# An antibody interface on a DJ-1/PfpI family protein

The antibody Fv studied here covered a mixed surface of helices and loops on a DJ-1/PfpI family protein from Levilactobacillus. Nonpolar patches lay beside charged side chains and exposed backbone groups, offering both hydrophobic and polar contacts.

Target sequence: MKQALVMLYPGFCYFEVAALTEILAFKEDEWTVTTVGADRQNYLGEDGLQVLAEKSFSQVDPLAVDLMILPGIDNYHVPLADSRNVAFLRQLNTASRPNYCGNVQLTSIVGQGRVIRSDPIYRWPL

Starting Fv: VH: QVQLVQSEAEVKKPGSSVKVSCKASGGSFKHDFLSWVRQAPGQGLEWMGGISPRYGVINYAQKFQGRVTITADKSTSTAYMELSSLRSEDTAVYYCARINYRRRGEYDDYSDYWGQGTLVTVSS VL: DIQMTQSPSSLSASVGDRVTITCRASQSIDFGLNWYQQKPGKAPKLLIYAADNLQSGVPSRFSGSGSGTDFTLTISSLQPEDFATYYCQQFLEAPFTFGQGTKVEIK

Predicted complex (target, then binder):
Amino acid sequence: MKQALVMLYPGFCYFEVAALTEILAFKEDEWTVTTVGADRQNYLGEDGLQVLAEKSFSQVDPLAVDLMILPGIDNYHVPLADSRNVAFLRQLNTASRPNYCGNVQLTSIVGQGRVIRSDPIYRWPL
Amino acid sequence: QVQLVQSEAEVKKPGSSVKVSCKASGGSFKHDFLSWVRQAPGQGLEWMGGISPRYGVINYAQKFQGRVTITADKSTSTAYMELSSLRSEDTAVYYCARINYRRRGEYDDYSDYWGQGTLVTVSS
Amino acid sequence: DIQMTQSPSSLSASVGDRVTITCRASQSIDFGLNWYQQKPGKAPKLLIYAADNLQSGVPSRFSGSGSGTDFTLTISSLQPEDFATYYCQQFLEAPFTFGQGTKVEIK
């Protein structure tokens, strides 16, 4: 069973991850999807919807993560201003080195970001 | 057109506090990440901290942790930086700044906007 | 915290010279680096974002390069109006630290 995490932070763009999580839902016998955040709380998305982080970073086994999904955001400074987000990504990259997809600014923390742009569409790895 | 207008220069005694204001106009204040940057006479730029007014995310540089408080009032589109326990080394021009990063697929560049600066002089 | 070190601290050059300023991060910042120009008595102005993207309205003689820890700002043909102090700033993680600056003087 492969583990996918959806990282939440204030201002995340929900619709960018929705198609991917639906694809993983069709593969329910292969993938588990968990929302995570610096705290176990509801996170306010850019559209005004709140999504619960099911686990905090401290409740994640860093050796057991296969895919890290990083939602886009208008103002990328917001997630980068919380050092716990950066520390968690570095911890995962040291431990399991999961596949990353989504927010290019946050993937730069693990050396996977190539462009800091407002490009409209990402190529998701799945 | 975004403009950031800061409060007037101040002269302070050591041990006191200063509160500098930064009023934004011509943009969407609550969606910004607003930074405070200072520059002592003849010295370089120093990032102090920043705030996202909509999301309440605040970060302080470790050097200022415990002395700086950054707040925002969305209803007046005004951010504030308060520095306490002032020392002569805190004499500087204090800037508020925003670097605008729009949604993916928007046509915005990394447009930057800076306030005019507020000189705070700390003298005994 | 990520420390940013600029080299040189100052330089003098003639109009038309190729000028190179370097910035080194204490750890990898991938492409999360901005370059600023500051003229005396004025607020800084963004020149280059994300290491190598020229800001709108900035002359094409300015260019940026590098990734990871080593970055370069290049002025291909120095002009009299380029007399200023230049700063790099990392934007990978807070605190979003600046380099100490490089003062460029025209001979």

All structures and outcomes below were computed from models of the interface, not measured. Binder residues carry H: or L: for the heavy or light chain, target residues have no prefix, and numbering is sequential along each chain. Each trial mutated the baseline, the best design up to that point.

## Aromatic contacts around H77

Trial 1, H:D32->S + H:F33->H + H:R104->W + L:F91->T, was predicted to weaken binding greatly. In the starting design, both phenylalanines lay against H77, H:F33 also met A81, and H:R104 formed a salt bridge with E46. The variant could not be placed reliably. Losing the charge pair or the aromatic packing may have mattered, but no mutation was isolated.

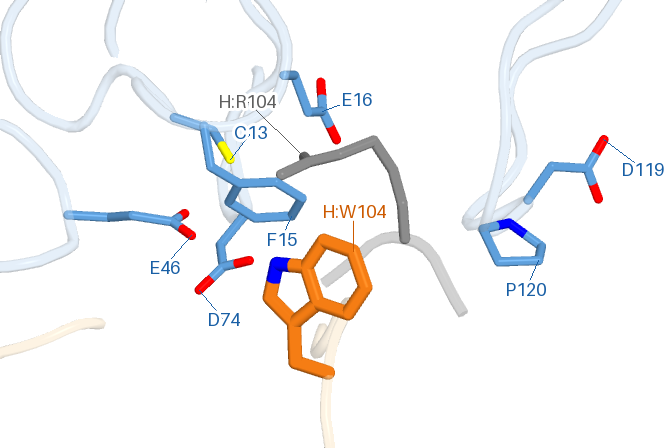
H:R104->W near E16, E46 and D74, overlaid on the earlier pose, with the old side chain gray, the new one orange and target residues blue. In every panel, a dashed line is a polar contact in that particular model; the text follows the consensus of the predictions, so the two can differ.

In trial 2, H:R54->K + H:Y101->L + L:L92->I + L:F96->Q outperformed the starting design in silico and became the baseline. Whereas H:Y101 had only grazed the target, H:L101 rested against Y76 and hydrogen-bonded to it backbone to backbone. H:K54 kept the bond to the E46 backbone, L:I92 met V86 instead of S108 and I109, and L:Q96 replaced packing against H77 and L80 with a hydrogen bond to H77.

The pose also shifted. Hydrogen bonds appeared from H:Y55 to D74, H:N100 to N75 and the L:S28 backbone to R90, while those from L:D30 to S108 and L:A94 to L80 disappeared. No single mutation could be credited.

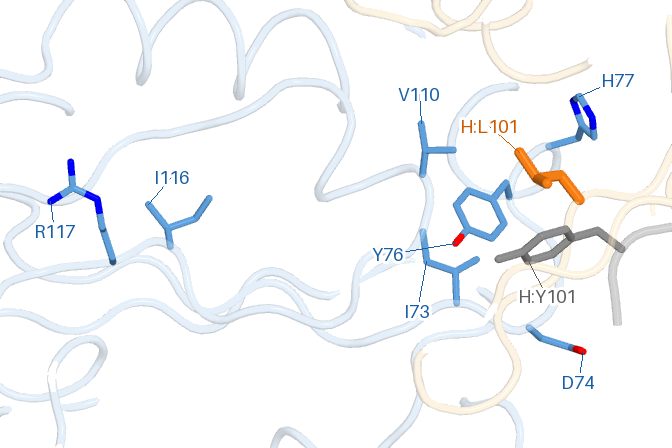
H:Y101->L beside D74, Y76 and H77.

Trial 3 combined H:V57->N + H:L101->I + L:F31->E + L:A94->W and was computed to be strongly unfavorable. H:V57 had contacted P10 and V78, and L:A94 had sat against A81. No dependable pose emerged, so polarity at the first site, crowding at the second and altered branching at H:101 all remained possible causes.

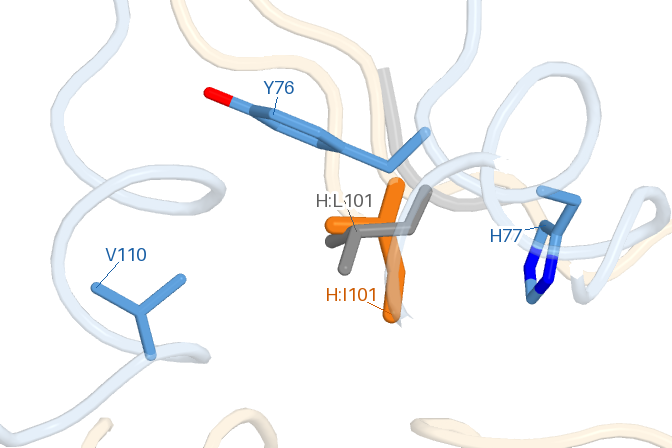
H:L101->I near Y76, H77 and V110.

## The heavy chain along D74 and N75

Trial 4, H:R102->N alone, was predicted to destabilize the complex substantially. The arginine had lain along D74 and N75. In a shifted pose, asparagine hydrogen-bonded to the D74 backbone but no longer packed against N75. A long, positive side chain probably suited this acidic spot better than a short, neutral one.

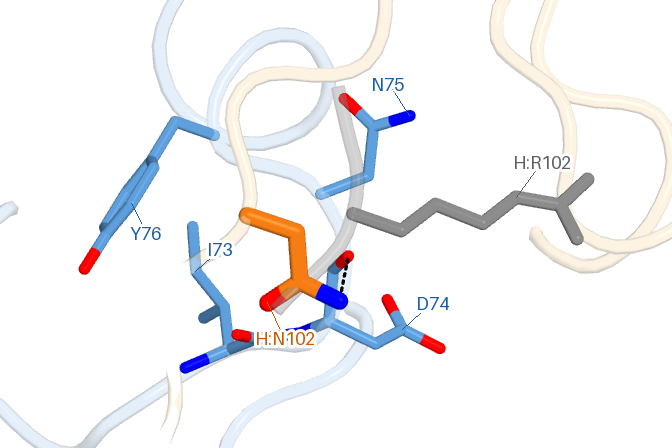
H:R102->N alongside I73, D74, N75 and Y76.

With H:D32->M + H:N100->Y + H:L101->I + H:R103->Y in trial 5, predicted binding was sharply reduced. H:N100 and H:L101 had held CDR-H3 against N75 and Y76 through hydrogen bonds. Added rings and a beta-branched residue may have disturbed that fit, although the variant's placement was too uncertain to tell.

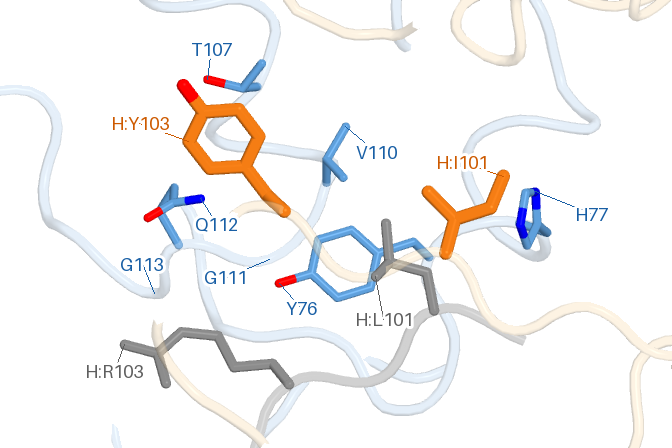
H:R103->Y + H:L101->I overlaid on the earlier pose, near Y76, H77 and V110.

Trial 6, H:H31->K, underperformed the baseline in silico. Histidine and lysine each made only marginal contact with N75, so the contacts did not explain the loss.

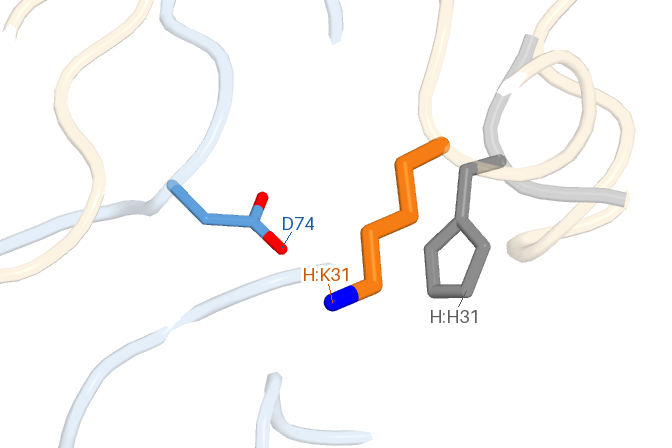
H:H31->K shown with D74.

In trial 7, H:Y55->S + H:L101->F + H:R103->S + L:Q27->I was computed to be highly unfavorable. H:Y55 had spanned P10, G11, L44 and V78 while hydrogen-bonding to D74. Serine would be too small to cover that patch, but with several mutations and no trustworthy pose, this was only one plausible cause.

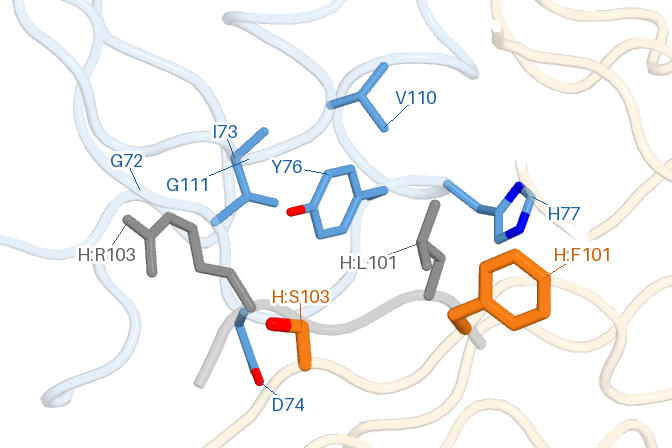
H:R103->S + H:L101->F overlaid on the earlier pose, near I73, D74, Y76 and H77.

## The L80 backbone and the P10 patch

Trial 8, L:A94->G, was predicted to strengthen binding and was carried forward. Alanine's contact with A81 gave way to a backbone hydrogen bond with L80, the one lost in trial 2. Since alanine had made this bond in the starting design, glycine was not essential to it. More likely, its small size and flexibility let CDR-L3 reach L80 from the shifted pose.

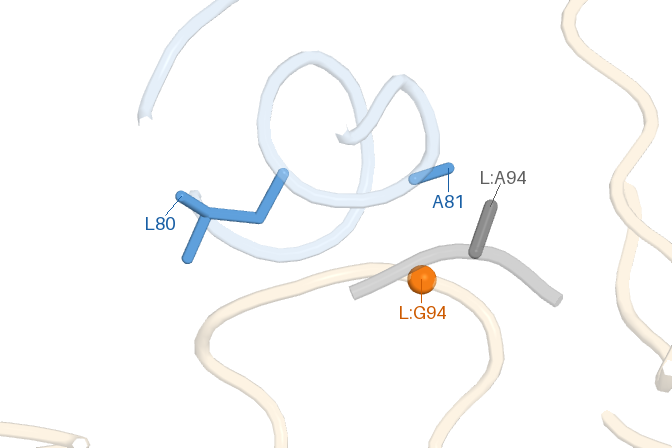
L:A94->G next to L80 and A81.

Trial 9 introduced H:Y55->H + H:I99->V + H:L101->D + L:S28->F and underperformed by a wide margin in silico. The model settled on no clear arrangement. Histidine offered less surface to the P10 patch, and aspartate put a charge where leucine had met Y76 and I121; either could have contributed.

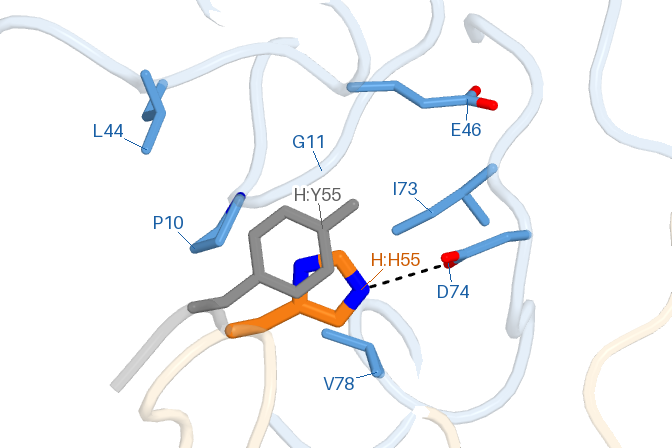
H:Y55->H among P10, G11, L44, D74 and V78.

## The light chain near H77 and Q105

For trial 10, H:I99->D + H:E106->D + L:G32->L + L:Q96->F, predicted binding was improved, and all four mutations entered the baseline. H:D106 formed a salt bridge with R123 and L:L32 leaned on Q105, both from positions that had lacked steady contact. The restored L:F96 traded a hydrogen bond for packing against H77, L80 and A81.

There were losses too: H:D99 lacked the former backbone bond to H77, and H:N59 no longer hydrogen-bonded to A81. The gains presumably outweighed them. Because L:96 had now changed in both directions within favorable combinations, its own preference remained unresolved.

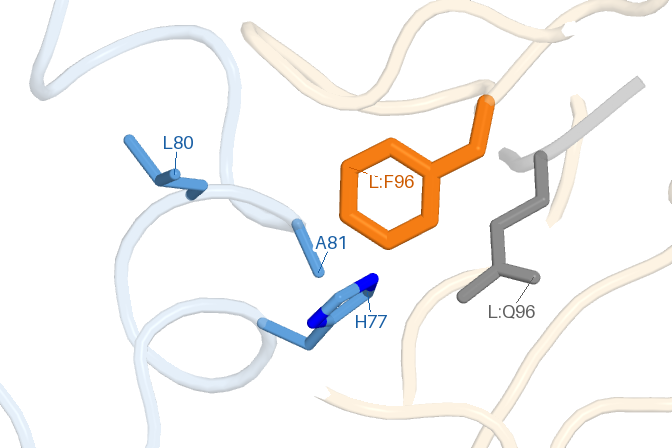
L:Q96->F beside H77, L80 and A81.

Trial 11, L:L32->Q, was predicted to weaken binding. Glutamine left Q105 and merely brushed L80, while hydrogen bonds from H:H31 to N75 and H:Y110 to H77 were lost. This suggested that leucine's nonpolar bulk helped seat the wider interface.

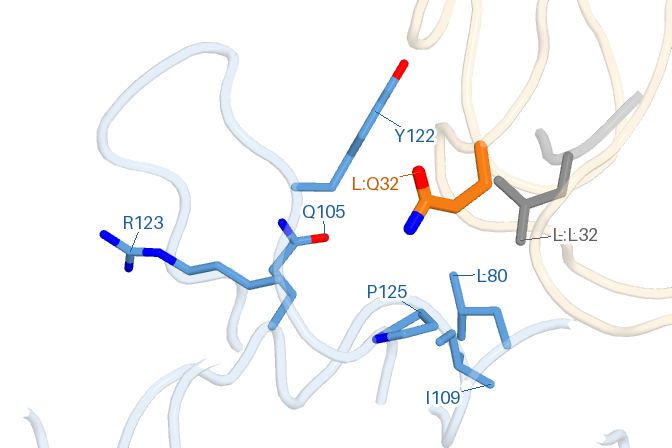
L:L32->Q near L80, Q105 and I109.

## CDR-H2 and CDR-H3 from N75 to A81

Trial 12, H:Y55->H + H:N59->L + H:N100->Y + L:F31->M, was predicted to destabilize the complex severely. These positions had contacted the P10 patch, A81, N75 and Q105, respectively, and the variant had no reliable pose. H:Y55->H and H:N100->Y had each appeared in an earlier unfavorable combination, though neither was tested alone.

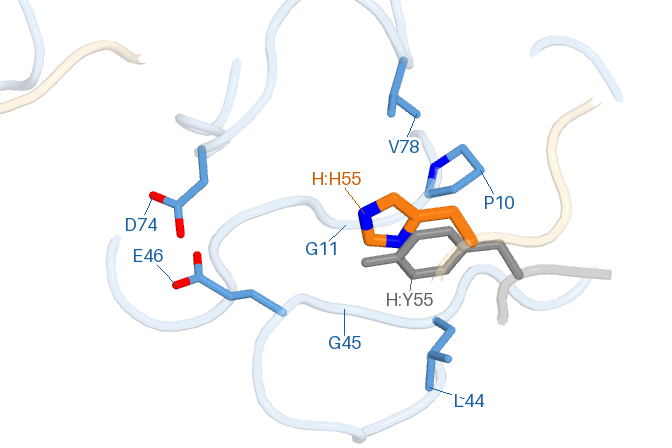
H:Y55->H near P10, G11, L44, E46 and V78.

In trial 13, H:L101->H was computed to be strongly unfavorable. Histidine still lay against Y76, but the backbone bonds to Y76 and H77 vanished, and neighboring H:N100 and H:R102 lost their hold on N75. Leucine's shape therefore seemed to position the whole stretch of loop, which contact with Y76 alone did not ensure.

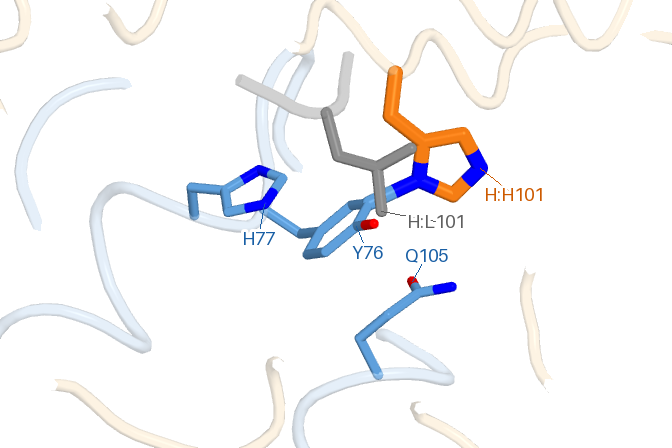
H:L101->H with Y76, H77 and Q105.

With H:N59->V in trial 14, predicted binding was reduced. Both residues touched A81, so the local contact offered no explanation. Elsewhere, backbone bonds from H:L101 to H77 and H:R103 to D74 were lost, suggesting an indirect effect on CDR-H3.

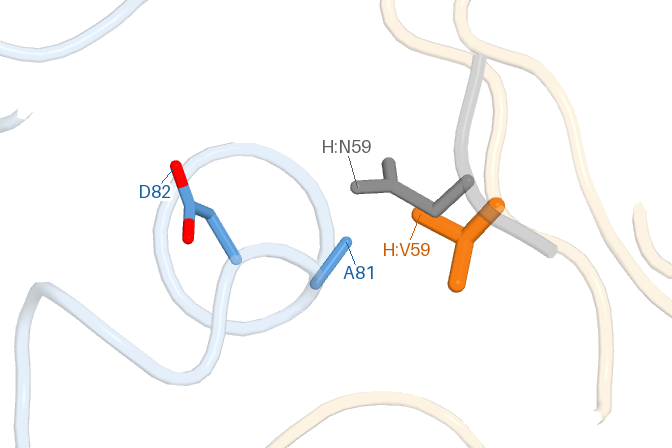
H:N59->V beside A81 and D82.

## The interface as a whole

The best design came from trial 10 and far outperformed the start in silico, with a confidently modelled interface. It carried H:R54->K + H:I99->D + H:Y101->L + H:E106->D + L:G32->L + L:L92->I + L:A94->G.

Final Fv: VH: QVQLVQSEAEVKKPGSSVKVSCKASGGSFKHDFLSWVRQAPGQGLEWMGGISPKYGVINYAQKFQGRVTITADKSTSTAYMELSSLRSEDTAVYYCARDNLRRRGDYDDYSDYWGQGTLVTVSS VL: DIQMTQSPSSLSASVGDRVTITCRASQSIDFLLNWYQQKPGKAPKLLIYAADNLQSGVPSRFSGSGSGTDFTLTISSLQPEDFATYYCQQFIEGPFTFGQGTKVEIK

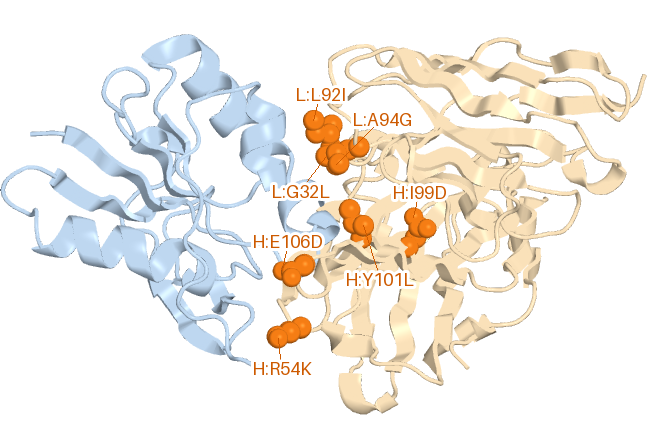
The final complex, with the target pale blue, the binder pale orange and side chains that differ from the start as orange spheres.

The predictions favored a CDR-H3 hydrogen-bonded closely along target residues D74 to H77. Single mutations supported leucine at H:101 and a long, positive arginine at H:102. They also supported glycine at L:94 against the L80 backbone, nonpolar leucine at L:32 against Q105, and retention of H:H31 and H:N59.

Evidence from combinations and contacts was less direct. It pointed to a broad tyrosine ring at H:55 over P10, L44 and V78, a small polar H:N100 at N75, and aromatic H:F33 and L:F91 around H77. Complementary charges completed the modelled interface, with H:R103 facing E16 and H:D106 facing R123.

The predictions most clearly disfavored histidine at H:101 and asparagine at H:102, followed by glutamine at L:32, valine at H:59 and lysine at H:31. More generally, they argued against mutations that kept a local contact but loosened the neighboring hydrogen bonds.